# Fitting a nanobody to a phosphopantetheine binding protein

A surface that mixes hydrocarbon side chains, exposed backbone and charged groups asks several things of a binder at once. The binder has to cover the greasy parts without leaving polar atoms cut off from both water and a partner. That is the problem posed by this site on a phosphopantetheine binding protein from Streptomycetaceae. Every structure and binding effect described here is computed, and none is measured in a laboratory.

The target sequence: MIFELSQRILEDVRAAWGDVFGAAPADPERDFFDCGGNSLLAIRLQQAVLVRTGAALSIAELLRHRTVAAQAAHIADAATAGPGPDPAPAPNTDPGPDSAPPVEL

The starting nanobody: QVQLVESGGGLVQAGGSLRLSCAASGFTVGVLAMGWYRQAPGKQRELVAAIYGDGSTKYADFVEGRFTISRGNAKNTVYLQMNSLSVEDTAVYYCATGGLFSPDEDYIYWGQGTQVTVSS

Backbone model:
């Protein structure tokens, strides 16, 4: 099961690179910059990886793990490491389902 | 191994509420996208709600603000709070992870489902 999850993450990351570059690189070890990557495409890749995997990688993480294989491995390691640290919560301040007025800040 | 176990389904009167839970094992909630799908008899499975690793959420249009997806990372569990239920919400509800918005369902991990039945 863990290796199957890792394989599915790899396929999803590969698809995210395909969204950005028009075709996924045949070699999963090919470097982002060798594919023609730049700072705009890194932002697009960040969003494509989020949509395809759900993983919220920073630009720094993407640039540390600059291949399909390396990004997939990084996501798989995080997804199988046990309870991971919560990232700083997005502005998710939902106090629960109701119609109560918003709390003043 | 990856396992998703749904619970919290049952019979409820129209206008009522249910809270579904999805206990995950073999991976960490909060990294991959997770969501809820539903399938009524004779219909295609459809996305209900998703939660991403950054905590952002997406809901199908038919939810109309009635459902809330959330997660408890310490409990490795995803929830669906369903309020103001109607007969049209009757379906088997599935927890899912992986490429939730991919057209290729072969890459989505599914639970076994929990039945929600809304009586008039």
């Amino acid at each position: 099961m863990i290796f199957e999850l890792s394989q599915r993450i790899l396929e999803d990351v590969r698809a995210a690179w395909g969204d950005v570059f028009g075709a996924a690189p045949a070699d999963p070890e090919r470097d982002f910059f060798d594919c023609g990557g730049n700072s705009l495409l890194a932002i697009r890749l960040q969003q494509a990886v989020l949509v395809r995997t759900g993983a919220a990688l920073s630009i720094a993480e993407l640039l540390r793990h600059r291949t399909v294989a390396a990004q997939a491995a990084h996501i798989a390691d995080a997804a199988t490491a046990g309870p991971g640290p919560d990232p700083a919560p997005a502005p998710n301040t939902d106090p629960g389902p109701d119609s109560a007025p918003p709390v003043e800040l | 191994q990856v396992q998703l176990v749904e619970s919290g389904g049952g019979l409820v009167q129209a206008g009522g509420s249910l809270r579904l839970s999805c206990a995950a094992s073999g991976f960490t909630v909060g990294v991959l996208a997770m969501g809820w799908y539903r399938q009524a008899p004779g219909k295609q499975r459809e996305l209900v709600a998703a939660i991403y690793g950054d905590g952002s959420t997406k809901y199908a249009d038919f939810v109309e603000g009635r459902f809330t997806i959330s997660r408890g990372n310490a409990k490795n569990t995803v929830y669906l709070q369903m309020n103001s239920l109607s007969v049209e919400d009757t379906a088997v509800y599935y927890c899912a992870t992986g490429g939730l918005f991919s057209p290729d369902e072969d890459y989505i991990y599914w639970g076994q489902g929990t039945q929600v039945t809304v009586s008039s």

Numbering runs sequentially along each chain, without an antibody scheme. At the start, the nanobody's first binding loop, CDR1, lies against target Leu5, Ile9, Ala78 and Ala79. Together with CDR2, it also hydrogen bonds to the target backbone from Thr53 to Ala55. CDR3 meets target Glu4, Leu5, Arg8 and Glu11.

## CDR1, CDR3 and the helix around target Leu5

The first candidate combines Thr28 to Asn, Phe101 to Tyr and Tyr109 to Phe, and is predicted to bind more tightly than the starting design. In CDR1, Asn28 keeps the backbone hydrogen bond to target Ala79 but gives up threonine's side-chain bonds to the backbone of Ala79 and Gly82. In CDR3, Tyr101 rests against target Arg52, where phenylalanine only grazed Val51. Phe109 still covers target Glu4 and Leu5, without a hydroxyl to bond to their backbone.

The pose shifts, and improved packing may outweigh the lost hydrogen bonds, though no single mutation can take the credit. All three carry forward as the running best.

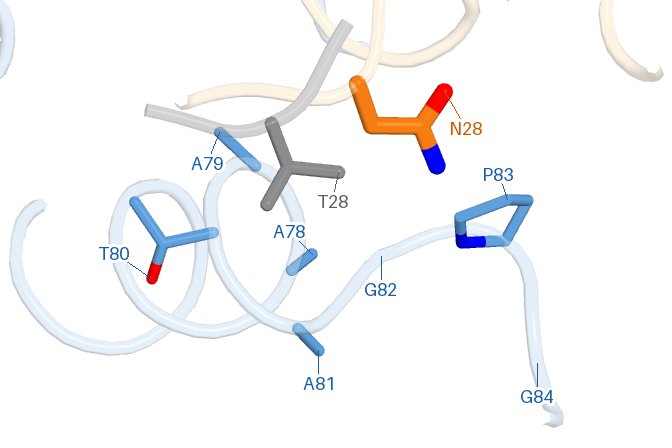
Thr28 to Asn beside target Ala79 and Gly82, with the old side chain gray, the new one orange and target residues blue. Here and below, any dashes link polar atoms that lie close in one sampled model; the text counts only contacts that most of the models share.

Next come Val31 to Tyr, Thr97 to Asp and Tyr107 to Val, and the prediction is sharply reduced binding. Tyr31 still touches target Ala78 and Ala79 but loses valine's backbone bond to Ala55. Val107 only brushes target Arg8, whereas tyrosine lay against both Arg8 and Glu11, and binder Val2 leaves target Leu5 as the pose moves. Asp97 gains a salt bridge to Arg8 from a previously idle position, which is apparently too little compensation.

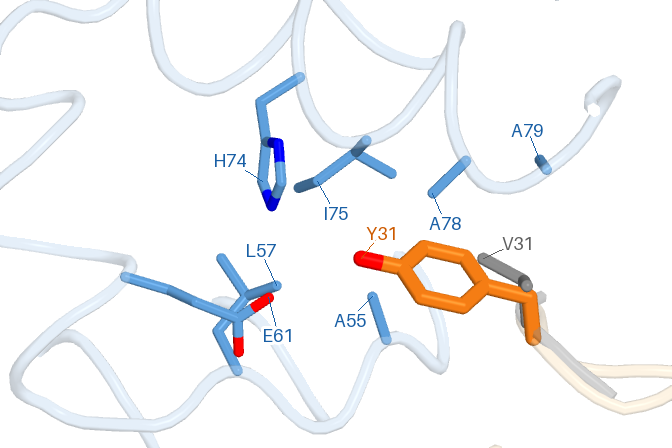
Val31 to Tyr near target Ala55, Ala78 and Ala79.

In the candidate with Phe27 to Trp, Leu32 to Tyr and Asp54 to Val, predicted binding is far weaker than in the running best. Beforehand, Phe27 touches target Leu5, Leu32 nestles among Leu5, Ile9 and Ala79, and Asp54 in CDR2 leans on Leu50. The variant has no reliable modelled placement, so its contacts are unknown. Larger rings may simply crowd the hydrophobic patch under CDR1.

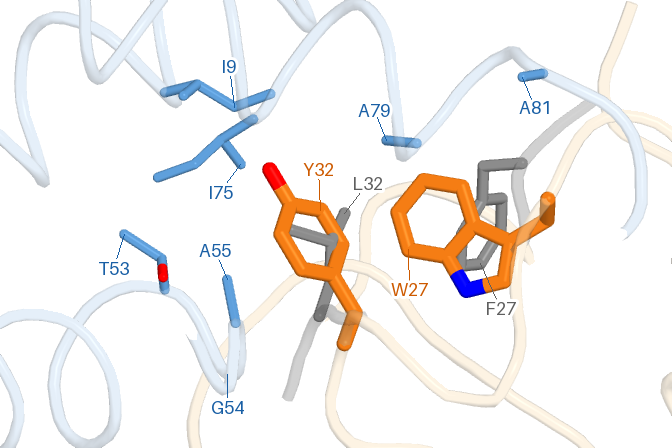
Leu32 to Tyr and Phe27 to Trp, with target Ile9, Ile75 and Ala79.

Once Val31 to Ile and Thr97 to Tyr are made, the predicted interaction stays about level with the running best. Tyr97 reaches target Leu5, Arg8, Asp12 and Thr53 and hydrogen bonds to Asp12, where threonine had no steady contact. In the shifted pose, Ile31 keeps its packing on target Ala78 and Ala79 but loses the backbone bond to Ala55. Gain and loss may cancel, and neither mutation is kept.

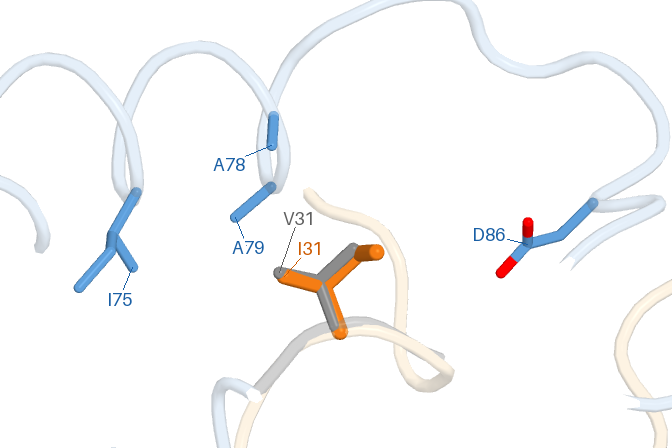
Val31 to Ile near target Ala78 and Ala79, with the old binder overlaid on the new pose.

The candidate with Tyr107 to Ser and Phe109 to Tyr is expected to bind about as tightly as the running best. Ser107 stays against target Arg8 but no longer reaches Glu11. Tyr109 keeps the ring on target Glu4 and Leu5 and restores a hydrogen bond to the Leu5 backbone. Trading some packing for a polar contact brings no clear benefit, so the running best stands.

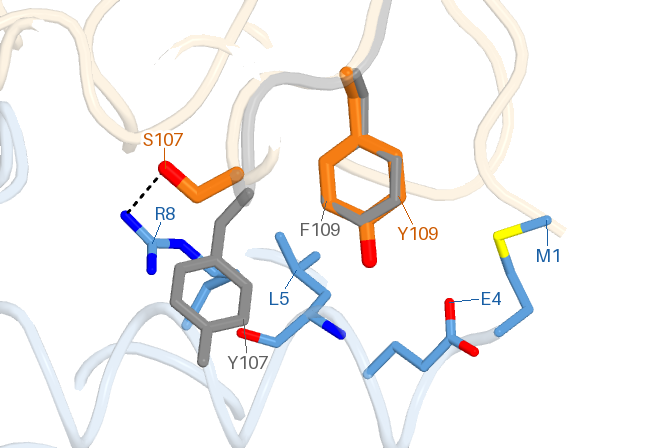
Phe109 to Tyr and Tyr107 to Ser by target Glu4, Leu5 and Arg8, with the old binder overlaid on the new pose.

## The CDR1 and CDR2 face, from target Leu50 to Ala79

For Phe27 to Leu, Leu32 to Glu and Asp54 to Tyr, the prediction is a large drop in binding. No trustworthy pose emerges to show what becomes of the old contacts with target Leu5, Ile9, Ala79 and Leu50. Glu32 is a reasonable suspect, since burying a carboxylate among hydrocarbon side chains costs it its surrounding water, but the other mutations could contribute too.

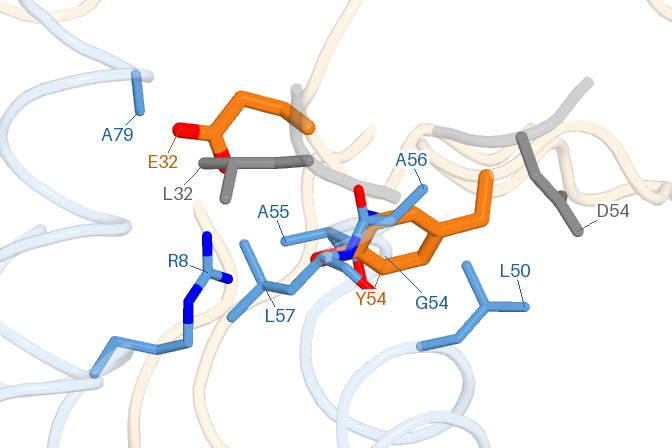
Leu32 to Glu and Asp54 to Tyr near target Ala79 and Leu50, with the variant laid onto the earlier pose.

In the candidate with Asn28 to Gln and Tyr101 to His, modelled binding is about as strong as in the running best. Gln28 preserves the backbone bond and packing with target Ala79 and adds a hydrogen bond to the Ala81 backbone. His101 rests on target Val51 instead of Arg52, while binder Phe109 picks up Arg8. The added contacts yield no clear advantage, and the pair is set aside.

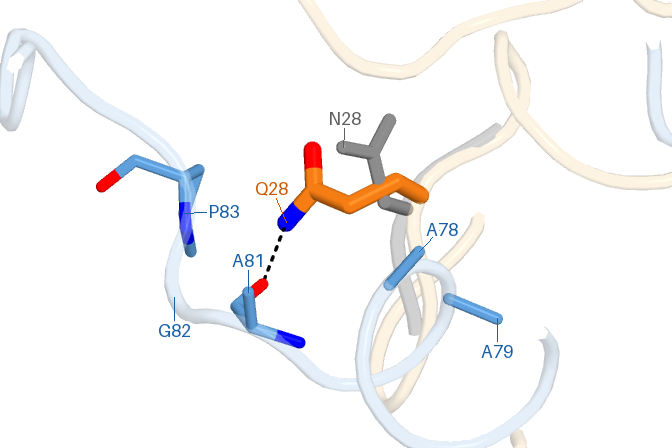
Asn28 to Gln alongside target Ala79 and Ala81.

Once Ala33 to Arg, Gly53 to Leu and Tyr107 to Arg are made, the predicted interaction is severely undermined. In the running best, binder Ala33 and Gly53 bond backbone to backbone with target Thr53 and Gly54, and Tyr107 lies on Arg8 and Glu11. The variant cannot be placed with confidence. Backbone pairing needs a close approach that long side chains could obstruct, and Arg107 might also repel target Arg8.

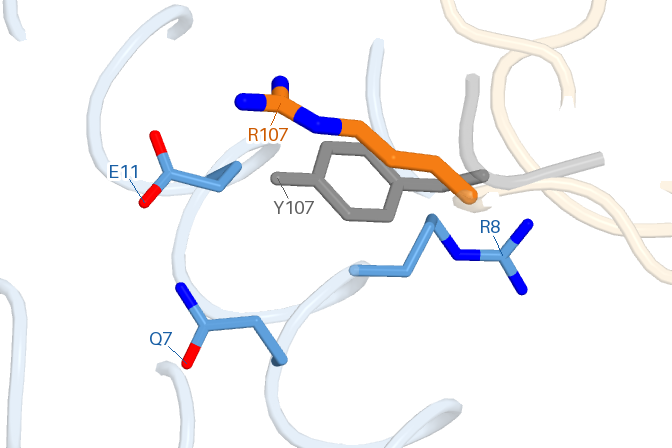
Tyr107 to Arg near target Arg8 and Glu11, with the variant laid onto the earlier pose.

The candidate carrying Asn28 to Gln, Ala33 to Ser and Asp54 to Trp is predicted to bind far less tightly than the running best. The original residues meet target Ala79, Thr53 and Leu50 respectively, but the new arrangement is too uncertain to read. Since Gln28 is tolerated alongside His101, suspicion falls on the hydroxyl at position 33, the bulky ring at 54, or both.

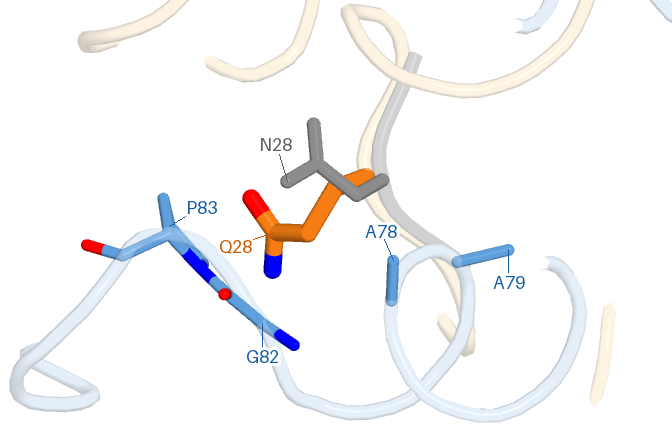
Asn28 to Gln near target Ala79 and Gly82, with the variant laid onto the earlier pose.

## Around target Arg8 and the edges of the site

With Tyr107 to Ser and Ile108 to Asn, the prediction is enhanced binding. Tyrosine's packing on target Arg8 and Glu11 gives way to a hydrogen bond from the Ser107 backbone to Arg8. Asn108 lightly touches the same arginine, where isoleucine had no steady contact. Ser107 brings no net gain when paired with Tyr109, so the benefit may depend on its neighbours in the loop. Both mutations join the running best.

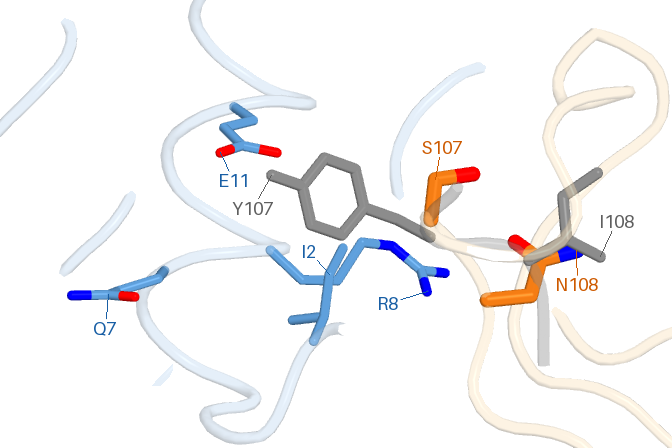
Tyr107 to Ser and Ile108 to Asn beside target Gln7, Arg8 and Glu11.

In the candidate with Asn28 to Ile and Tyr101 to Lys, computed binding is weaker than in this new running best. Ile28 holds the backbone bond to target Ala79 and extends its packing to Ala81. As the pose shifts, Lys101 replaces tyrosine's contact, by now with target Val51, with a salt bridge to Asp12. It also sits close to target Arg52, so repulsion and lost ring packing may outweigh the attraction.

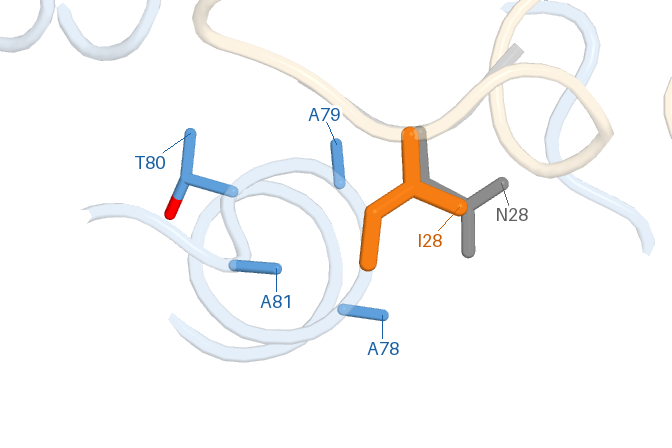
Asn28 to Ile by target Ala79 and Ala81, with the old binder overlaid on the new pose.

Once Asn28 to Ser and Asn108 to Asp are made, the predicted interaction is roughly preserved. Ser28 meets target Ala79 just as asparagine does. Asp108 loses the light touch on target Arg8 despite its complementary charge, and the Ser107 backbone bond to Arg8 disappears in the altered pose. The contacts do not explain why these losses cost so little. Neither mutation is carried forward.

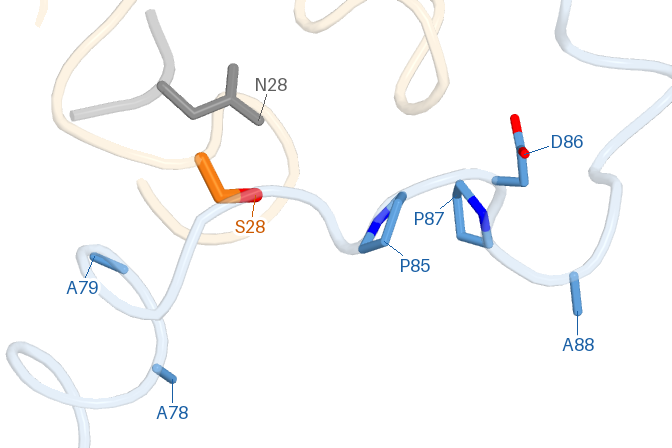
Asn28 to Ser with target Ala78, Ala79 and Pro85.

The candidate with Lys58 to Tyr in CDR2 and Asp104 to Ser in CDR3 is predicted to bind more tightly than the running best. Neither position has a steady target contact before or after, so direct contacts cannot account for the gain. The pose does shift, and removing two charges might change how the loops settle. This candidate becomes the running best.

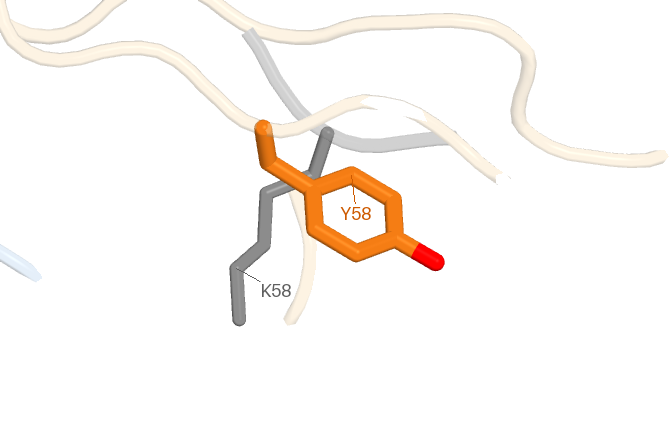
Lys58 to Tyr, with no target residue close enough to be drawn.

## CDR2 against target Leu50

For Asp54 to Thr with Asn108 to Ser, the prediction is reduced binding. Thr54 leans on target Leu50, as aspartate does. Asn108 now hydrogen bonds to target Arg8 in the running best, and the shorter Ser108 makes no lasting contact, although binder Phe109 reaches Arg8 in the shifted pose. The missing bond is a plausible cause, but its effect cannot be separated from that of Thr54.

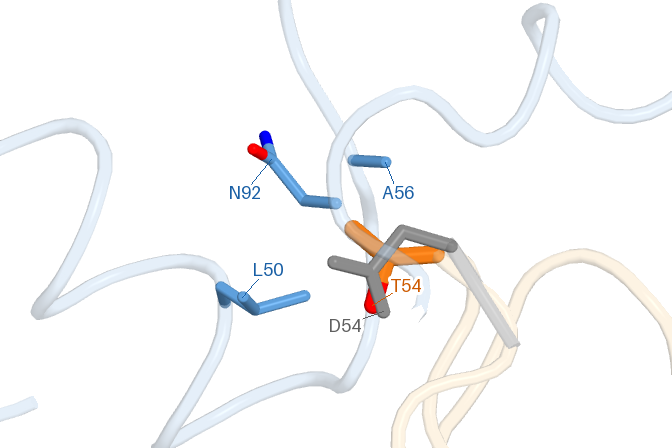
Asp54 to Thr near target Leu50 and Ala56, with the old binder overlaid on the new pose.

In the candidate with Ala33 to Asn and Asp54 to His, modelled binding is much weaker than in the running best. Asn33 retains the backbone bond to target Thr53, presses against Thr53 and Gly54, and adds hydrogen bonds to the backbone of Val51 and Gly54. His54 remains on target Leu50, but the pose moves and binder Tyr52 loses that leucine. The extra bonds may come at the expense of the overall fit.

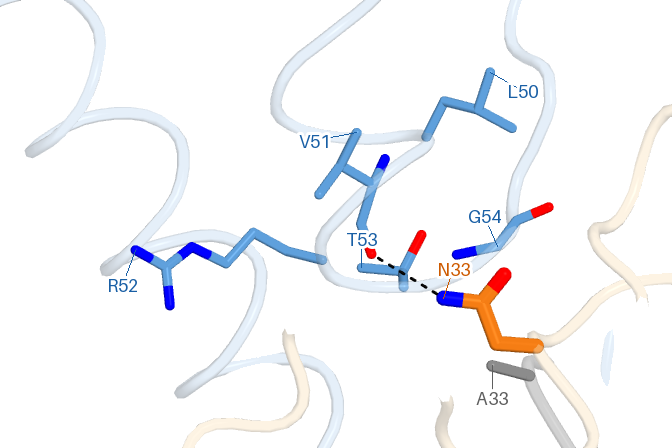
Ala33 to Asn beside the target stretch from Leu50 to Gly54.

Once Ala33 to Leu and Asp54 to Tyr are made, the predicted interaction is greatly weakened. Leu33 keeps the backbone bond to target Thr53 but gains no packing for its added size. Tyr54 leaves target Leu50 for Pro91 in the proline-rich tail. Added bulk may push the nanobody into its changed pose, where a probably mobile tail is a poor substitute for the helix.

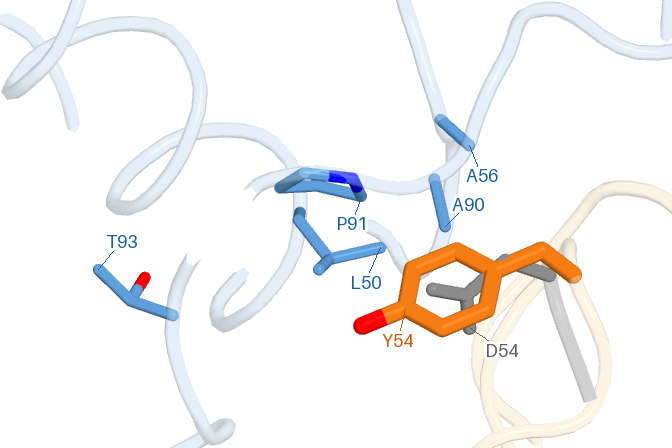
Asp54 to Tyr with target Leu50 and Pro91, the old binder overlaid on the new pose.

The candidate with Asp54 to Thr and Ser102 to Arg is expected to bind far less tightly than the running best. Thr54 keeps target Leu50 and adds Ala90. Where serine only skimmed target Arg8, Arg102 forms salt bridges with Glu11 and Asp12 but also presses against Arg8, a like charge. The pose shifts, with binder Leu47 and Tyr58 meeting target Pro101, and binder Tyr52 meeting Pro95. Repulsion, the loss of Asp54 or both may outweigh these additions.

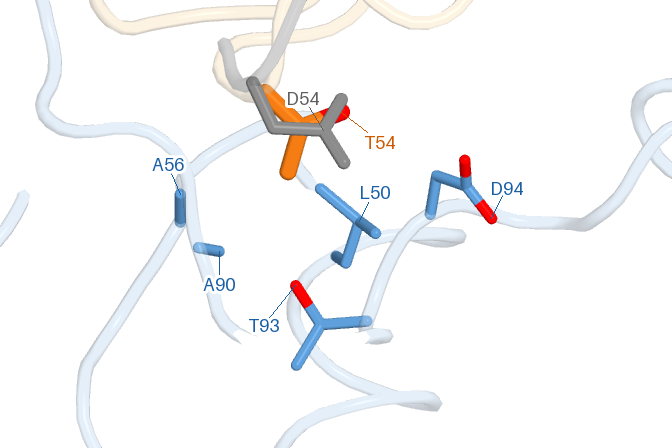
Asp54 to Thr near target Leu50 and Ala90, with the old binder overlaid on the new pose.

## The whole interface

The best design overall is the candidate that adds Lys58 to Tyr and Asp104 to Ser. It also inherits Thr28 to Asn, Phe101 to Tyr, Tyr107 to Ser, Ile108 to Asn and Tyr109 to Phe. It is predicted to bind far better than the starting nanobody, with a confidently modelled interface.

Its sequence: QVQLVESGGGLVQAGGSLRLSCAASGFNVGVLAMGWYRQAPGKQRELVAAIYGDGSTYYADFVEGRFTISRGNAKNTVYLQMNSLSVEDTAVYYCATGGLYSPSEDSNFWGQGTQVTVSS

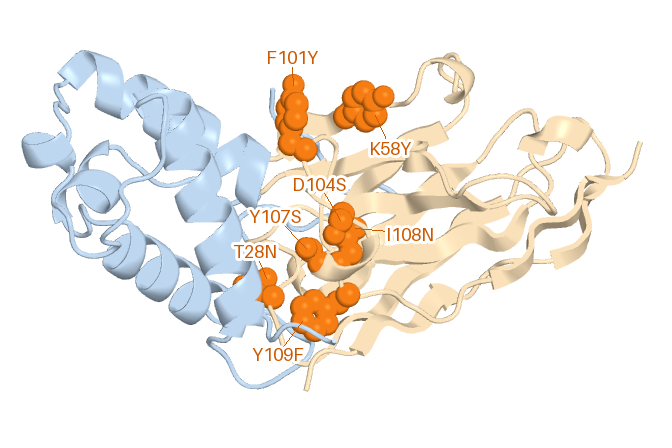
The final complex, with the target pale blue, the binder pale orange and side chains that differ from the start as orange spheres.

The predictions favor a hydrophobic centre of moderate size, with binder Phe27, Val31 and Leu32 covering target Leu5, Ile9, Ala78 and Ala79. Beside it, compact residues at binder positions 31, 33 and 53 pair with the target backbone from Thr53 to Ala55, while binder Tyr52 and Asp54 rest on target Leu50. Every candidate that replaces Ala33 or Asp54 fares worse, though neither is ever changed alone. Position 28 seems more forgiving, probably because it bonds through its backbone.

In CDR3, the predictions favor aromatic rings at 101, against target Val51 and Arg52, and at 109, against Glu4 and Leu5. They also favor the small polar pair Ser107 and Asn108, which hydrogen bond to target Arg8. They argue against bulk beside the paired backbones, charge in the hydrophobic centre, and positive side chains near target Arg8 or Arg52, even when a salt bridge is within reach.